The target is a four helix bundle protein from the Bacteroidota/Chlorobiota group, or possibly one domain of it.

Target sequence: MVESFRELRVYKEAFQAARTIFRCTESWPKEERYALTDQIRRSSRSVFANVAEAWRKRRYPKHFISKLSDADAEAAETRAWLDAALDHSYIDQQTYDDLDATYDQISGSLVKMMTNTDQWCGPADQVREDQPVYDTDTNPSQTPAPPDARTQP

The binder is a nanobody, numbered sequentially along its chain.

Starting design: EVQLVESGGGLVRAGGSLRLSCAASLRSGSFRPFAMGWFRQDPGKEREFVAAIYIKYSATSYPDSVKGRFTISKDNARNAVYLQMNNLKPEDTAVYYCAVEVVSKYTVEFKFYWGQGTQVTVSS

Co-folded model of the target and the binder:
């Protein structure tokens, strides 16, 4: 059972990737401060922010999907900025490959959630324990009623 | 908890090289290494960041003062990192501290642990 968006694997992975991007961009040329550095920091943070928003909107399947789609778009944008960072030699090929693969996995997880909305959408006080379809783990006991602990059964 | 085992410090002439090593040992199954790296401290000054590597992503980070001279690398099997320090200068003299940042497997919680430090002295 997922009680908070913080327990979602996709949220945790996006957060960790964004932290890595934040730290690595500290050493990029100062000329990029309001250009590439700003852009990749914004887009990488937006991935997990949109996941959190989607989680809070899961009473409304179309809104849930819309916010997950926004998160997926920000993941793609982050991958585009990684292409630029590699082209400009701000990151090496191995760093690019690992981060790009990470955002590909994130995108796959988001698509999986968008195609299985019946697992997670509904009144907040409902608990669905037998439907482990998204990427937070393979063992469900969980939840389309979202952090359902916030509603009293 | 986390235990850090570090080595490789010593005395070297300016222009020389040293290689520092640090291995992390985690006792808890709830956390995994996220980043490892090195800080250094001159007497009477605050600790200065030297190098980091982000374990999953292989990304590295260096301040301008050491970029091009120092290289951090990892050994995933041992949860270990190495700092190759080339073209050493007297201003690189400091106590070098290994550090590890671990992240919860279940939440977004991070924890940070320091080693005991090793002295690097660069003579003119």
């Amino acid at each position: 059972m997922v009680e908070s968006f913080r327990e979602l694997r996709v949220y945790k992975e996006a957060f960790q990737a964004a932290r890595t991007i934040f730290r690595c961009t500290e050493s990029w040329p100062k000329e990029e401060r309001y250009a590439l550095t700003d852009q990749i920091r914004r887009s990488s943070r937006s991935v997990f922010a949109n996941v959190a928003e989607a989680w809070r909107k899961r009473r409304y399947p179309k809104h849930f999907i819309s916010k997950l789609s926004d998160a997926d778009a920000e993941a793609a944008e982050t991958r585009a900025w990684l292409d630029a960072a590699l082209d400009h030699s701000y990151i090496d090929q191995q760093t690019y490959d690992d981060l790009d693969a990470t955002y590909d996995q994130i995108s796959g997880s988001l698509v999986k959630m968008m195609t299985n909305t019946d697992q997670w959408c509904g009144p907040a006080d409902q608990v669905r324990e037998d439907q482990p379809v998204y990427d937070t783990d393979t063992n469900p006991s969980q939840t389309p009623a979202p952090p359902d602990a916030r509603t009293q059964p | 908890e986390v235990q850090l085992v570090e080595s490789g410090g010593g005395l070297v002439r300016a222009g020389g090289s040293l290689r520092l090593s640090c291995a992390a040992s985690l006792r808890s199954g709830s956390f995994r290494p996220f980043a490892m790296g090195w800080f250094r401290q001159d007497p009477g000054k605050e600790r200065e960041f030297v190098a980091a590597i982000y374990i999953k992503y292989s990304a590295t980070s260096y301040p301008d003062s050491v970029k091009g001279r120092f290289t951090i690398s990892k050994d995933n099997a041992r949860n270990a990192v190495y700092l190759q320090m080339n073209n050493l200068k007297p201003e690189d003299t400091a106590v070098y501290y290994c550090a590890v940042e671990v992240v919860s497997k279940y939440t977004v919680e991070f924890k940070f642990y320091w080693g005991q430090g090793t002295q690097v002295t660069v003579s003119s």

The site is helical, comprising a stretch of the target from R6 to S27 and a second from Q94 to T102. Charged residues such as E13, R19 and D98 lie among nonpolar ones such as F15, A17 and L99. Nothing here comes from an experiment: all structures and effects on binding are computed. Each candidate is built from, and compared with, the best design so far, called the reference.

## Candidate 1: Y57->F

The binder's Y57, in CDR2, packs against the target's Q16, A17, T20, L99 and T102 and hydrogen-bonds to the A17 backbone. The Y57->F variant is predicted to bind far less tightly than the reference. No reliable pose emerges. Phenylalanine keeps the ring but lacks the hydroxyl, which may help to settle the loop in this particular sequence.

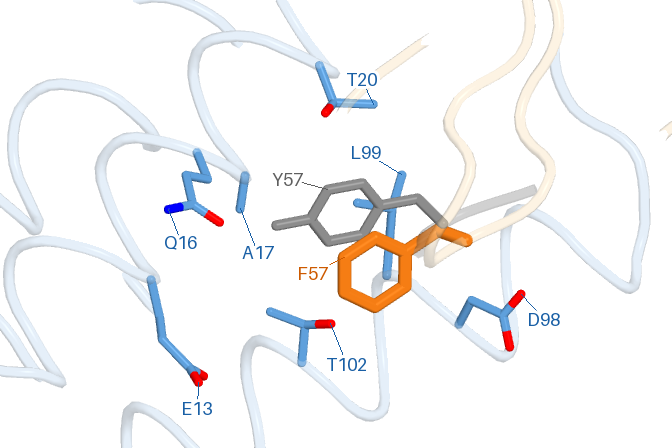
Y57->F among the target's Q16, A17, T20, L99 and T102, with the old side chain gray, the new one orange and target residues blue. Only one of the repeated predictions is pictured each time, with dashes for its possible hydrogen bonds; the text goes by what most predictions agree on, which may be fewer bonds.

## Candidate 2: F34->V/V103->L

F34 in CDR1 rests on the target's Q16 and R19, and V103 in CDR3 also meets Q16. The pair is likely a major setback, and the binder cannot be placed with confidence. Shrinking one side chain while enlarging the other may spoil their shared fit around Q16.

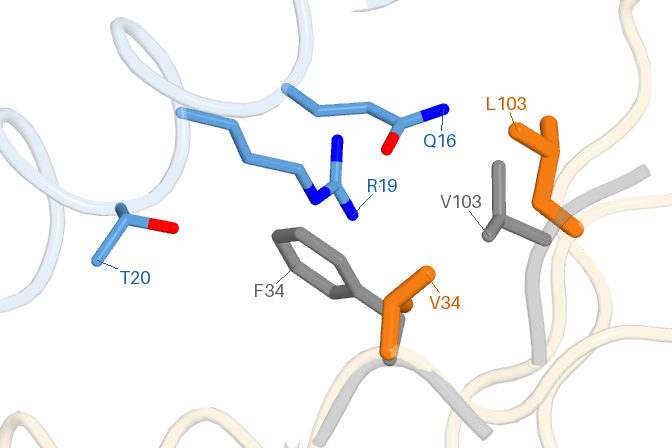
F34->V/V103->L beside the target's Q16, R19 and T20.

## Candidate 3: R32->S/K56->N/Y106->D

R32 in CDR1 hydrogen-bonds to the target's Q16, K56 in CDR2 forms a salt bridge with E13, and Y106 in CDR3 grazes R6, E7 and K12. With these changes in place, predicted engagement of the target is much worse. The pose is uncertain. Two positive charges go and a negative one arrives, perhaps a poor match for the target's E7 and E13.

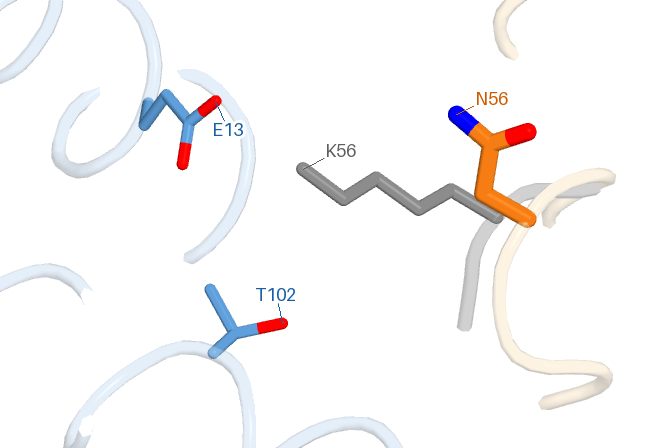
K56->N near the target's E13 and T102.

## Candidate 4: Y57->D/T107->H

Y57 bridges the site's two stretches, while T107 in CDR3 only brushes the target's K12. With both changes, the binder is predicted to bind less avidly. It adopts a different pose, with D57 against the target's T102 and Q105 and close to the like charge of E13. H107 packs on the target's D104, S107, G108 and V111 and hydrogen-bonds to the D104 backbone. These new contacts apparently fail to make up for the original fit.

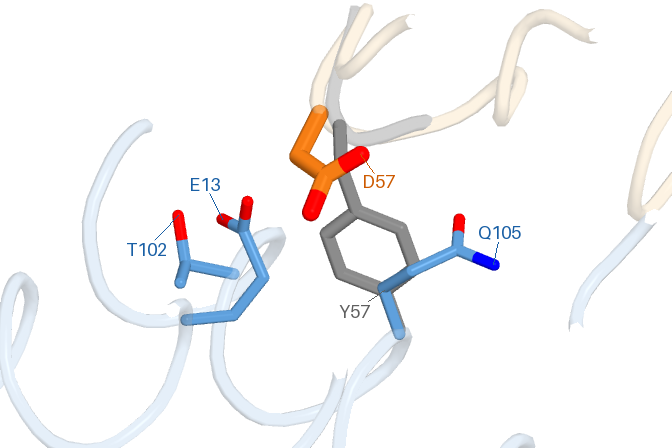
Y57->D with the target's E13, T102 and Q105.

## Candidate 5: Y57->F/V102->I/K105->R

Here Y57->F is joined by two CDR3 changes. The binder's V102 has no steady target contact, and its K105 makes a backbone hydrogen bond to the target's K12. This variant is expected to bind much more weakly, and it yields no dependable pose. The additions do not rescue Y57->F, though their own effects cannot be separated here.

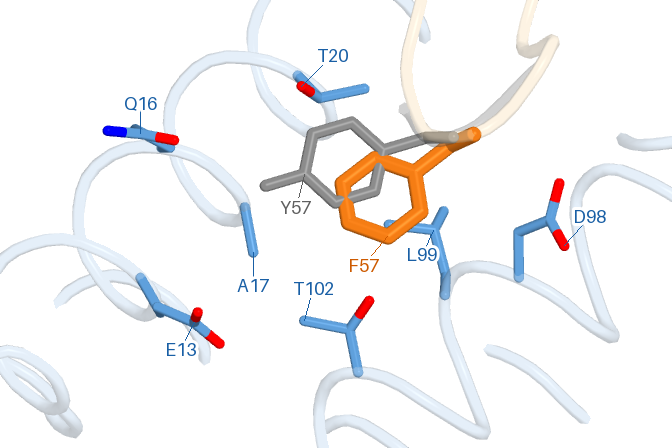
Y57->F surrounded by the target's Q16, A17, T20, L99 and T102.

## Candidate 6: R32->K/F34->Y/K56->S

R32 and F34 both contact the target's Q16, F34 also touches R19, and K56 pairs with E13. The combination is likely a severe setback. Its placement is unresolved. Serine cannot form the salt bridge, but the shorter lysine or the added tyrosine hydroxyl could also be responsible.

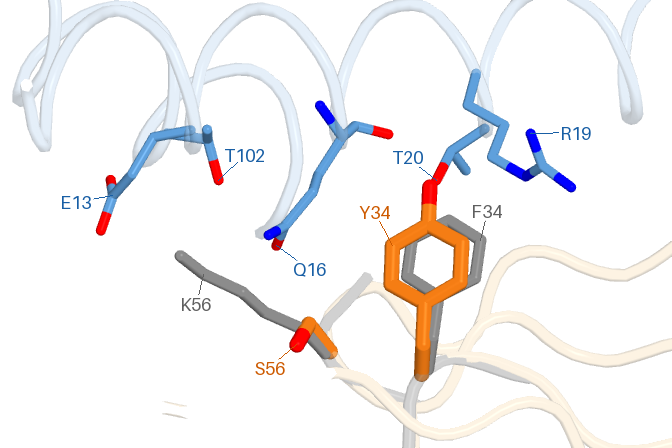
F34->Y/K56->S near the target's E13, Q16, R19 and T20.

## Candidate 7: K56->H/V108->M

K56 supplies the charge opposite the target's E13, and V108 in CDR3 sits against Y11 and F15. With these replaced, the target is expected to be engaged far more poorly. No convincing complex results. Histidine is mostly neutral, and the long, flexible methionine may suit the aromatic patch less than compact valine.

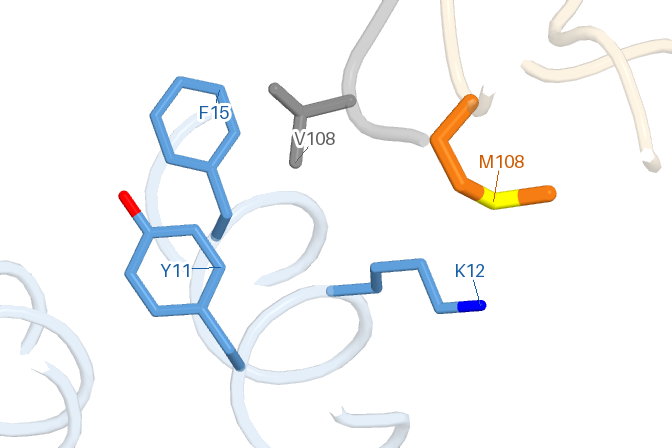
V108->M facing the target's Y11, K12 and F15.

## Candidate 8: Y54->E/S61->Q/F110->V

In CDR2, Y54 lies on the target's T20, R23 and C24, and S61 skims R23. F110 in CDR3 covers the target's F15 and R19. With all three changed, the binder loses much of its computed binding strength. It finds no clear pose, plausibly because two broad aromatic surfaces disappear at once.

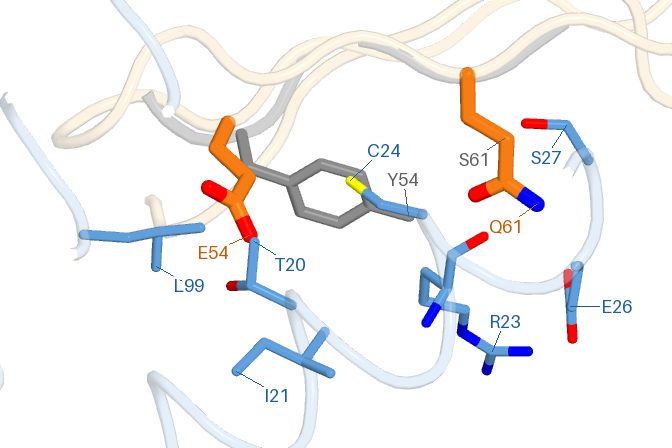
Y54->E/S61->Q near the target's T20, R23, C24 and S27.

## Candidate 9: K105->R

K105 meets the target's K12 through a backbone hydrogen bond. The K105->R variant is predicted to bind far less tightly than the reference, and its pose is unreliable. The contacts do not explain this, since arginine preserves the charge and could make the same bond.

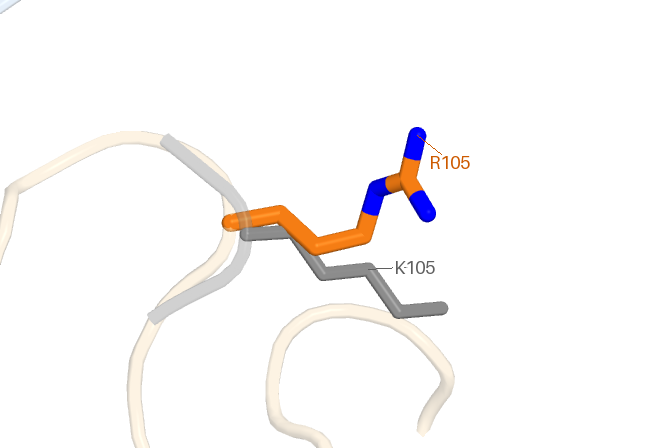
K105->R, with no target residue near enough to be drawn.

## Candidate 10: S58->D

S58 in CDR2 hydrogen-bonds to the target's D98 and makes a backbone hydrogen bond with T95. S58->D is likely a large step backward. Although no pose can be trusted, the chemistry suggests a reason: a hydroxyl able to donate a hydrogen bond to D98 becomes a carboxylate that would repel it.

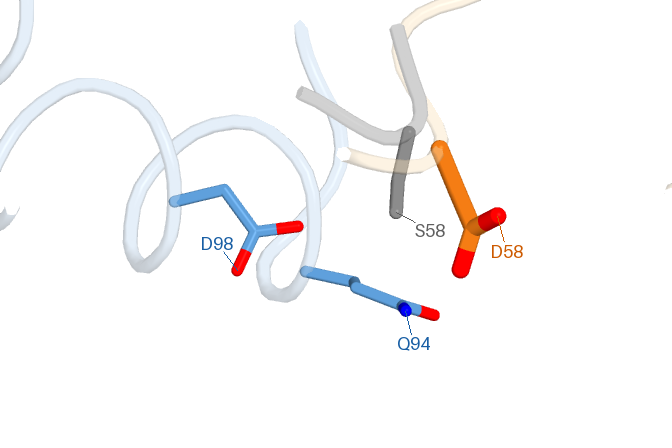
S58->D beside the target's Q94 and D98.

## Candidate 11: A59->N/V108->Y

A59 in CDR2 sits against the target's T95, and V108 against Y11 and F15. With these changes in place, modelled engagement is far worse. The binder has no well-defined position. Both replacements are larger and more polar, so either might crowd a close contact.

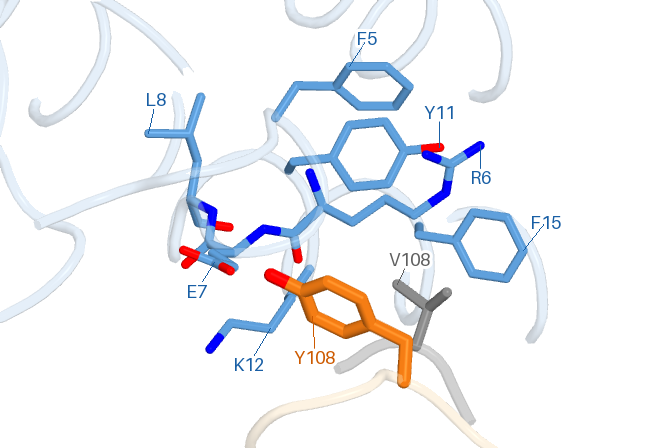
V108->Y near the target's E7, Y11, K12 and F15.

## Candidate 12: F34->Y/Y57->H/E101->Q

F34 packs on the target's Q16 and R19, Y57 spans the patch around A17 and L99, and E101 in CDR3 forms a salt bridge with R19. With this trio, the binder is expected to bind much less avidly. Again no credible pose appears. Neutralizing E101 and putting a smaller, polar ring at binder position 57 are both plausible costs.

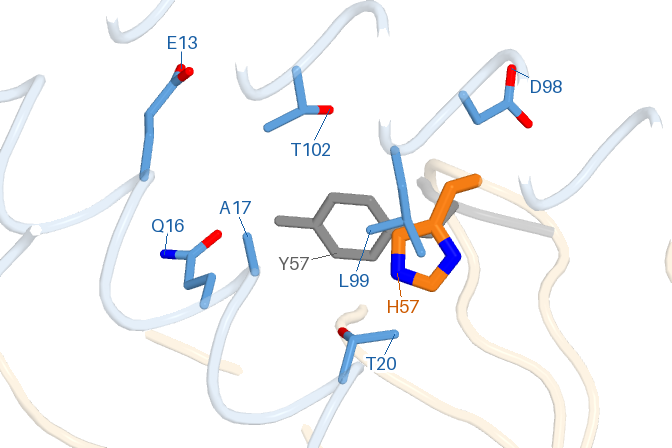
Y57->H among the target's Q16, A17, T20, L99 and T102.

## Candidate 13: T60->V

T60 in CDR2 makes only glancing contact with the target's C24. The T60->V variant is predicted to bind about as well as the reference. Valine lightly touches the target's C24 and T95, and a similar shape at so marginal a position probably alters little. The starting design remains the reference.

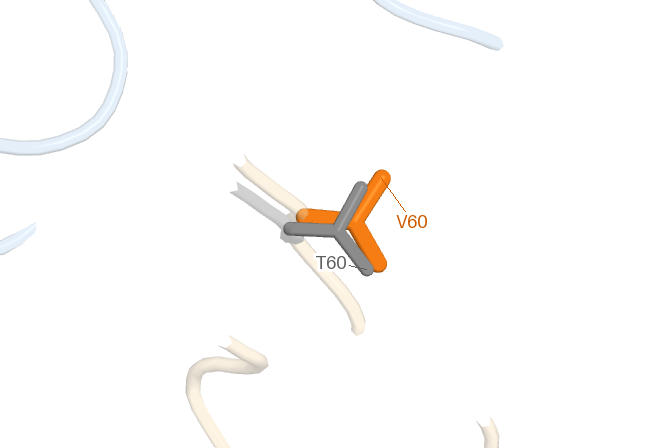
T60->V, with no target residue within drawing range.

## Candidate 14: Y106->R

Y106 lies at the rim of the interface, just reaching the target's R6, E7 and K12. Y106->R is likely an improvement, and it becomes the reference. Arginine touches the same residues just as lightly. Attraction to E7 is a possible explanation, though no salt bridge is evident at this stage.

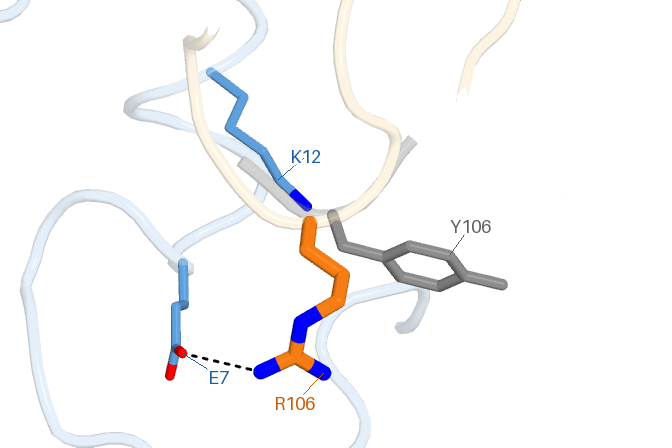
Y106->R near the target's E7 and K12.

## Candidate 15: S28->D/Y57->F

S28 in CDR1 has no steady target contact, and Y57 retains its packing and its hydrogen bond to the target's A17. With S28->D/Y57->F in place, predicted engagement is better, and both changes are carried forward. The pose shifts. D28 makes no lasting contact, while F57 loses the hydrogen bond but still packs on the target's Q16, A17, T20, L99 and T102.

The hydroxyl is therefore dispensable in this setting, in contrast to candidate 1. R106, D28 or both may account for the difference, and the gain cannot be assigned to phenylalanine alone.

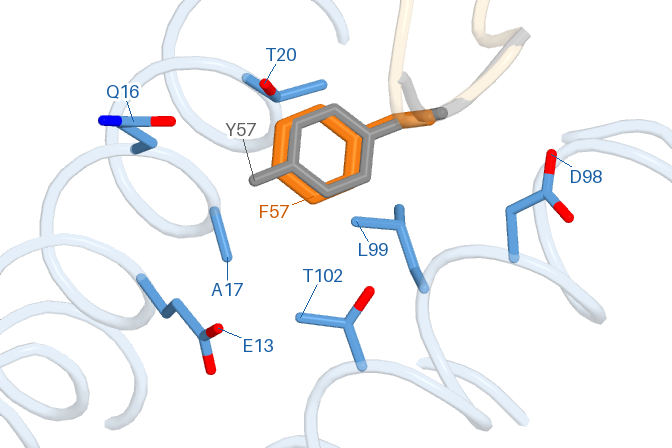
Y57->F amid the target's Q16, A17, T20, L99 and T102.

## Candidate 16: G29->S/K105->R

G29 in CDR1 stays clear of steady contact, and K105 keeps its backbone hydrogen bond with the target's K12. With this pair, the binder is predicted to bind less avidly, so the reference stands. The pose shifts, yet R105 retains the bond and S29 gains no partner. The contacts offer no explanation, although every candidate carrying K105->R has fared worse.

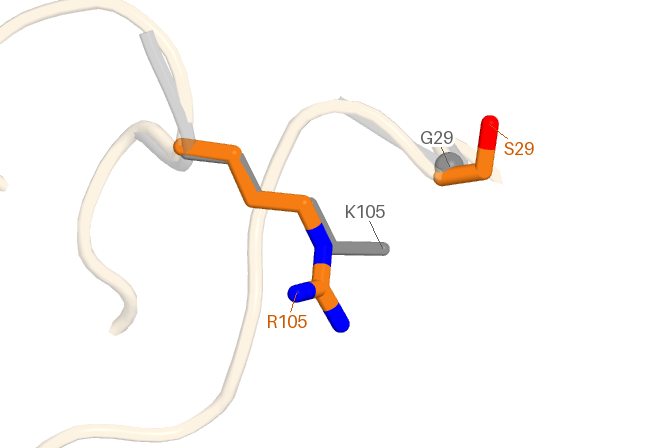
G29->S/K105->R, with no target residue close enough to show.

## Candidate 17: R32->S/P33->I/V102->I

R32 hydrogen-bonds to the target's Q16, whereas the binder's P33 and V102 make no persistent contact. This variant is expected to bind more tightly, and it becomes the reference. None of the new residues steadily touches the target, so the gain comes despite a lost hydrogen bond. An indirect effect on loop shape is possible, with no single change isolated.

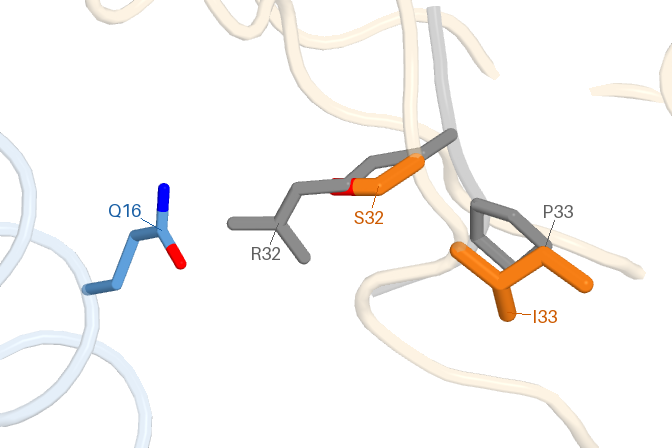
R32->S/P33->I near the target's Q16.

## Candidate 18: S104->R/T107->F/V108->I

In the binder's CDR3, S104 lacks a steady partner, T107 grazes the target's R6 and K12, and V108 packs on Y11, K12 and F15. The combination is likely a setback and is not kept. The pose shifts, but each position keeps the same contacts or lack of them. Extra bulk may disturb the loop without adding useful packing.

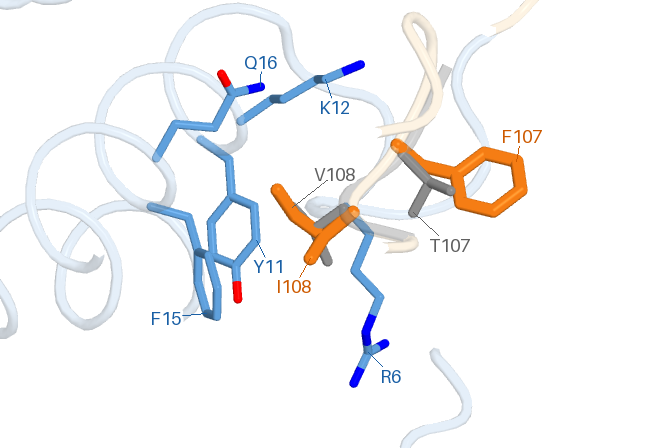
T107->F/V108->I near the target's R6, Y11, K12 and F15.

## What the predictions favor

The best design is candidate 17, which carries S28->D/R32->S/P33->I/Y57->F/V102->I/Y106->R. It has a confidently modelled interface and is predicted to bind far better than the starting design.

Final design: EVQLVESGGGLVRAGGSLRLSCAASLRDGSFSIFAMGWFRQDPGKEREFVAAIYIKFSATSYPDSVKGRFTISKDNARNAVYLQMNNLKPEDTAVYYCAVEIVSKRTVEFKFYWGQGTQVTVSS

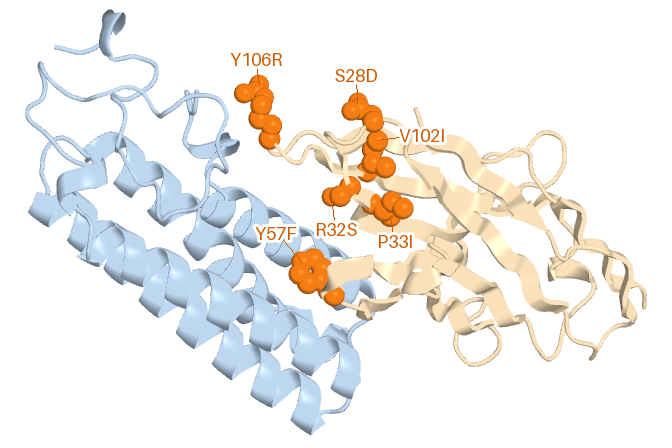
The final complex, with the target pale blue, the binder pale orange and side chains that differ from the start as orange spheres.

The predictions favor aromatic packing along the target's helices. The binder's F34 covers Q16 and R19, Y54 covers T20, R23 and C24, and F110 covers F15 and R19. An aromatic at binder position 57 spans the target's Q16, A17, T20, L99 and T102, with phenylalanine sufficient in the later background. Compact valines at binder positions 103 and 108 fit against the target's Q16 and its Y11/F15 patch, respectively.

Polar contacts surround this packing. The binder's S58 hydrogen-bonds to T95 and D98, E101 pairs with R19, and K105 and R106 make backbone hydrogen bonds with K12. In the final model, R106 also forms a salt bridge with the target's E7. The starting bond from R32 is dispensable, and the K56 salt bridge is not among the final contacts, although no candidate replacing K56 fared well.

The clearest changes to avoid, each tested alone, are aspartate at binder position 58, opposite the target's D98, and arginine at 105. Removing the aromatic rings or enlarging V103 or V108 also looks unfavorable, though that evidence comes only from combined changes.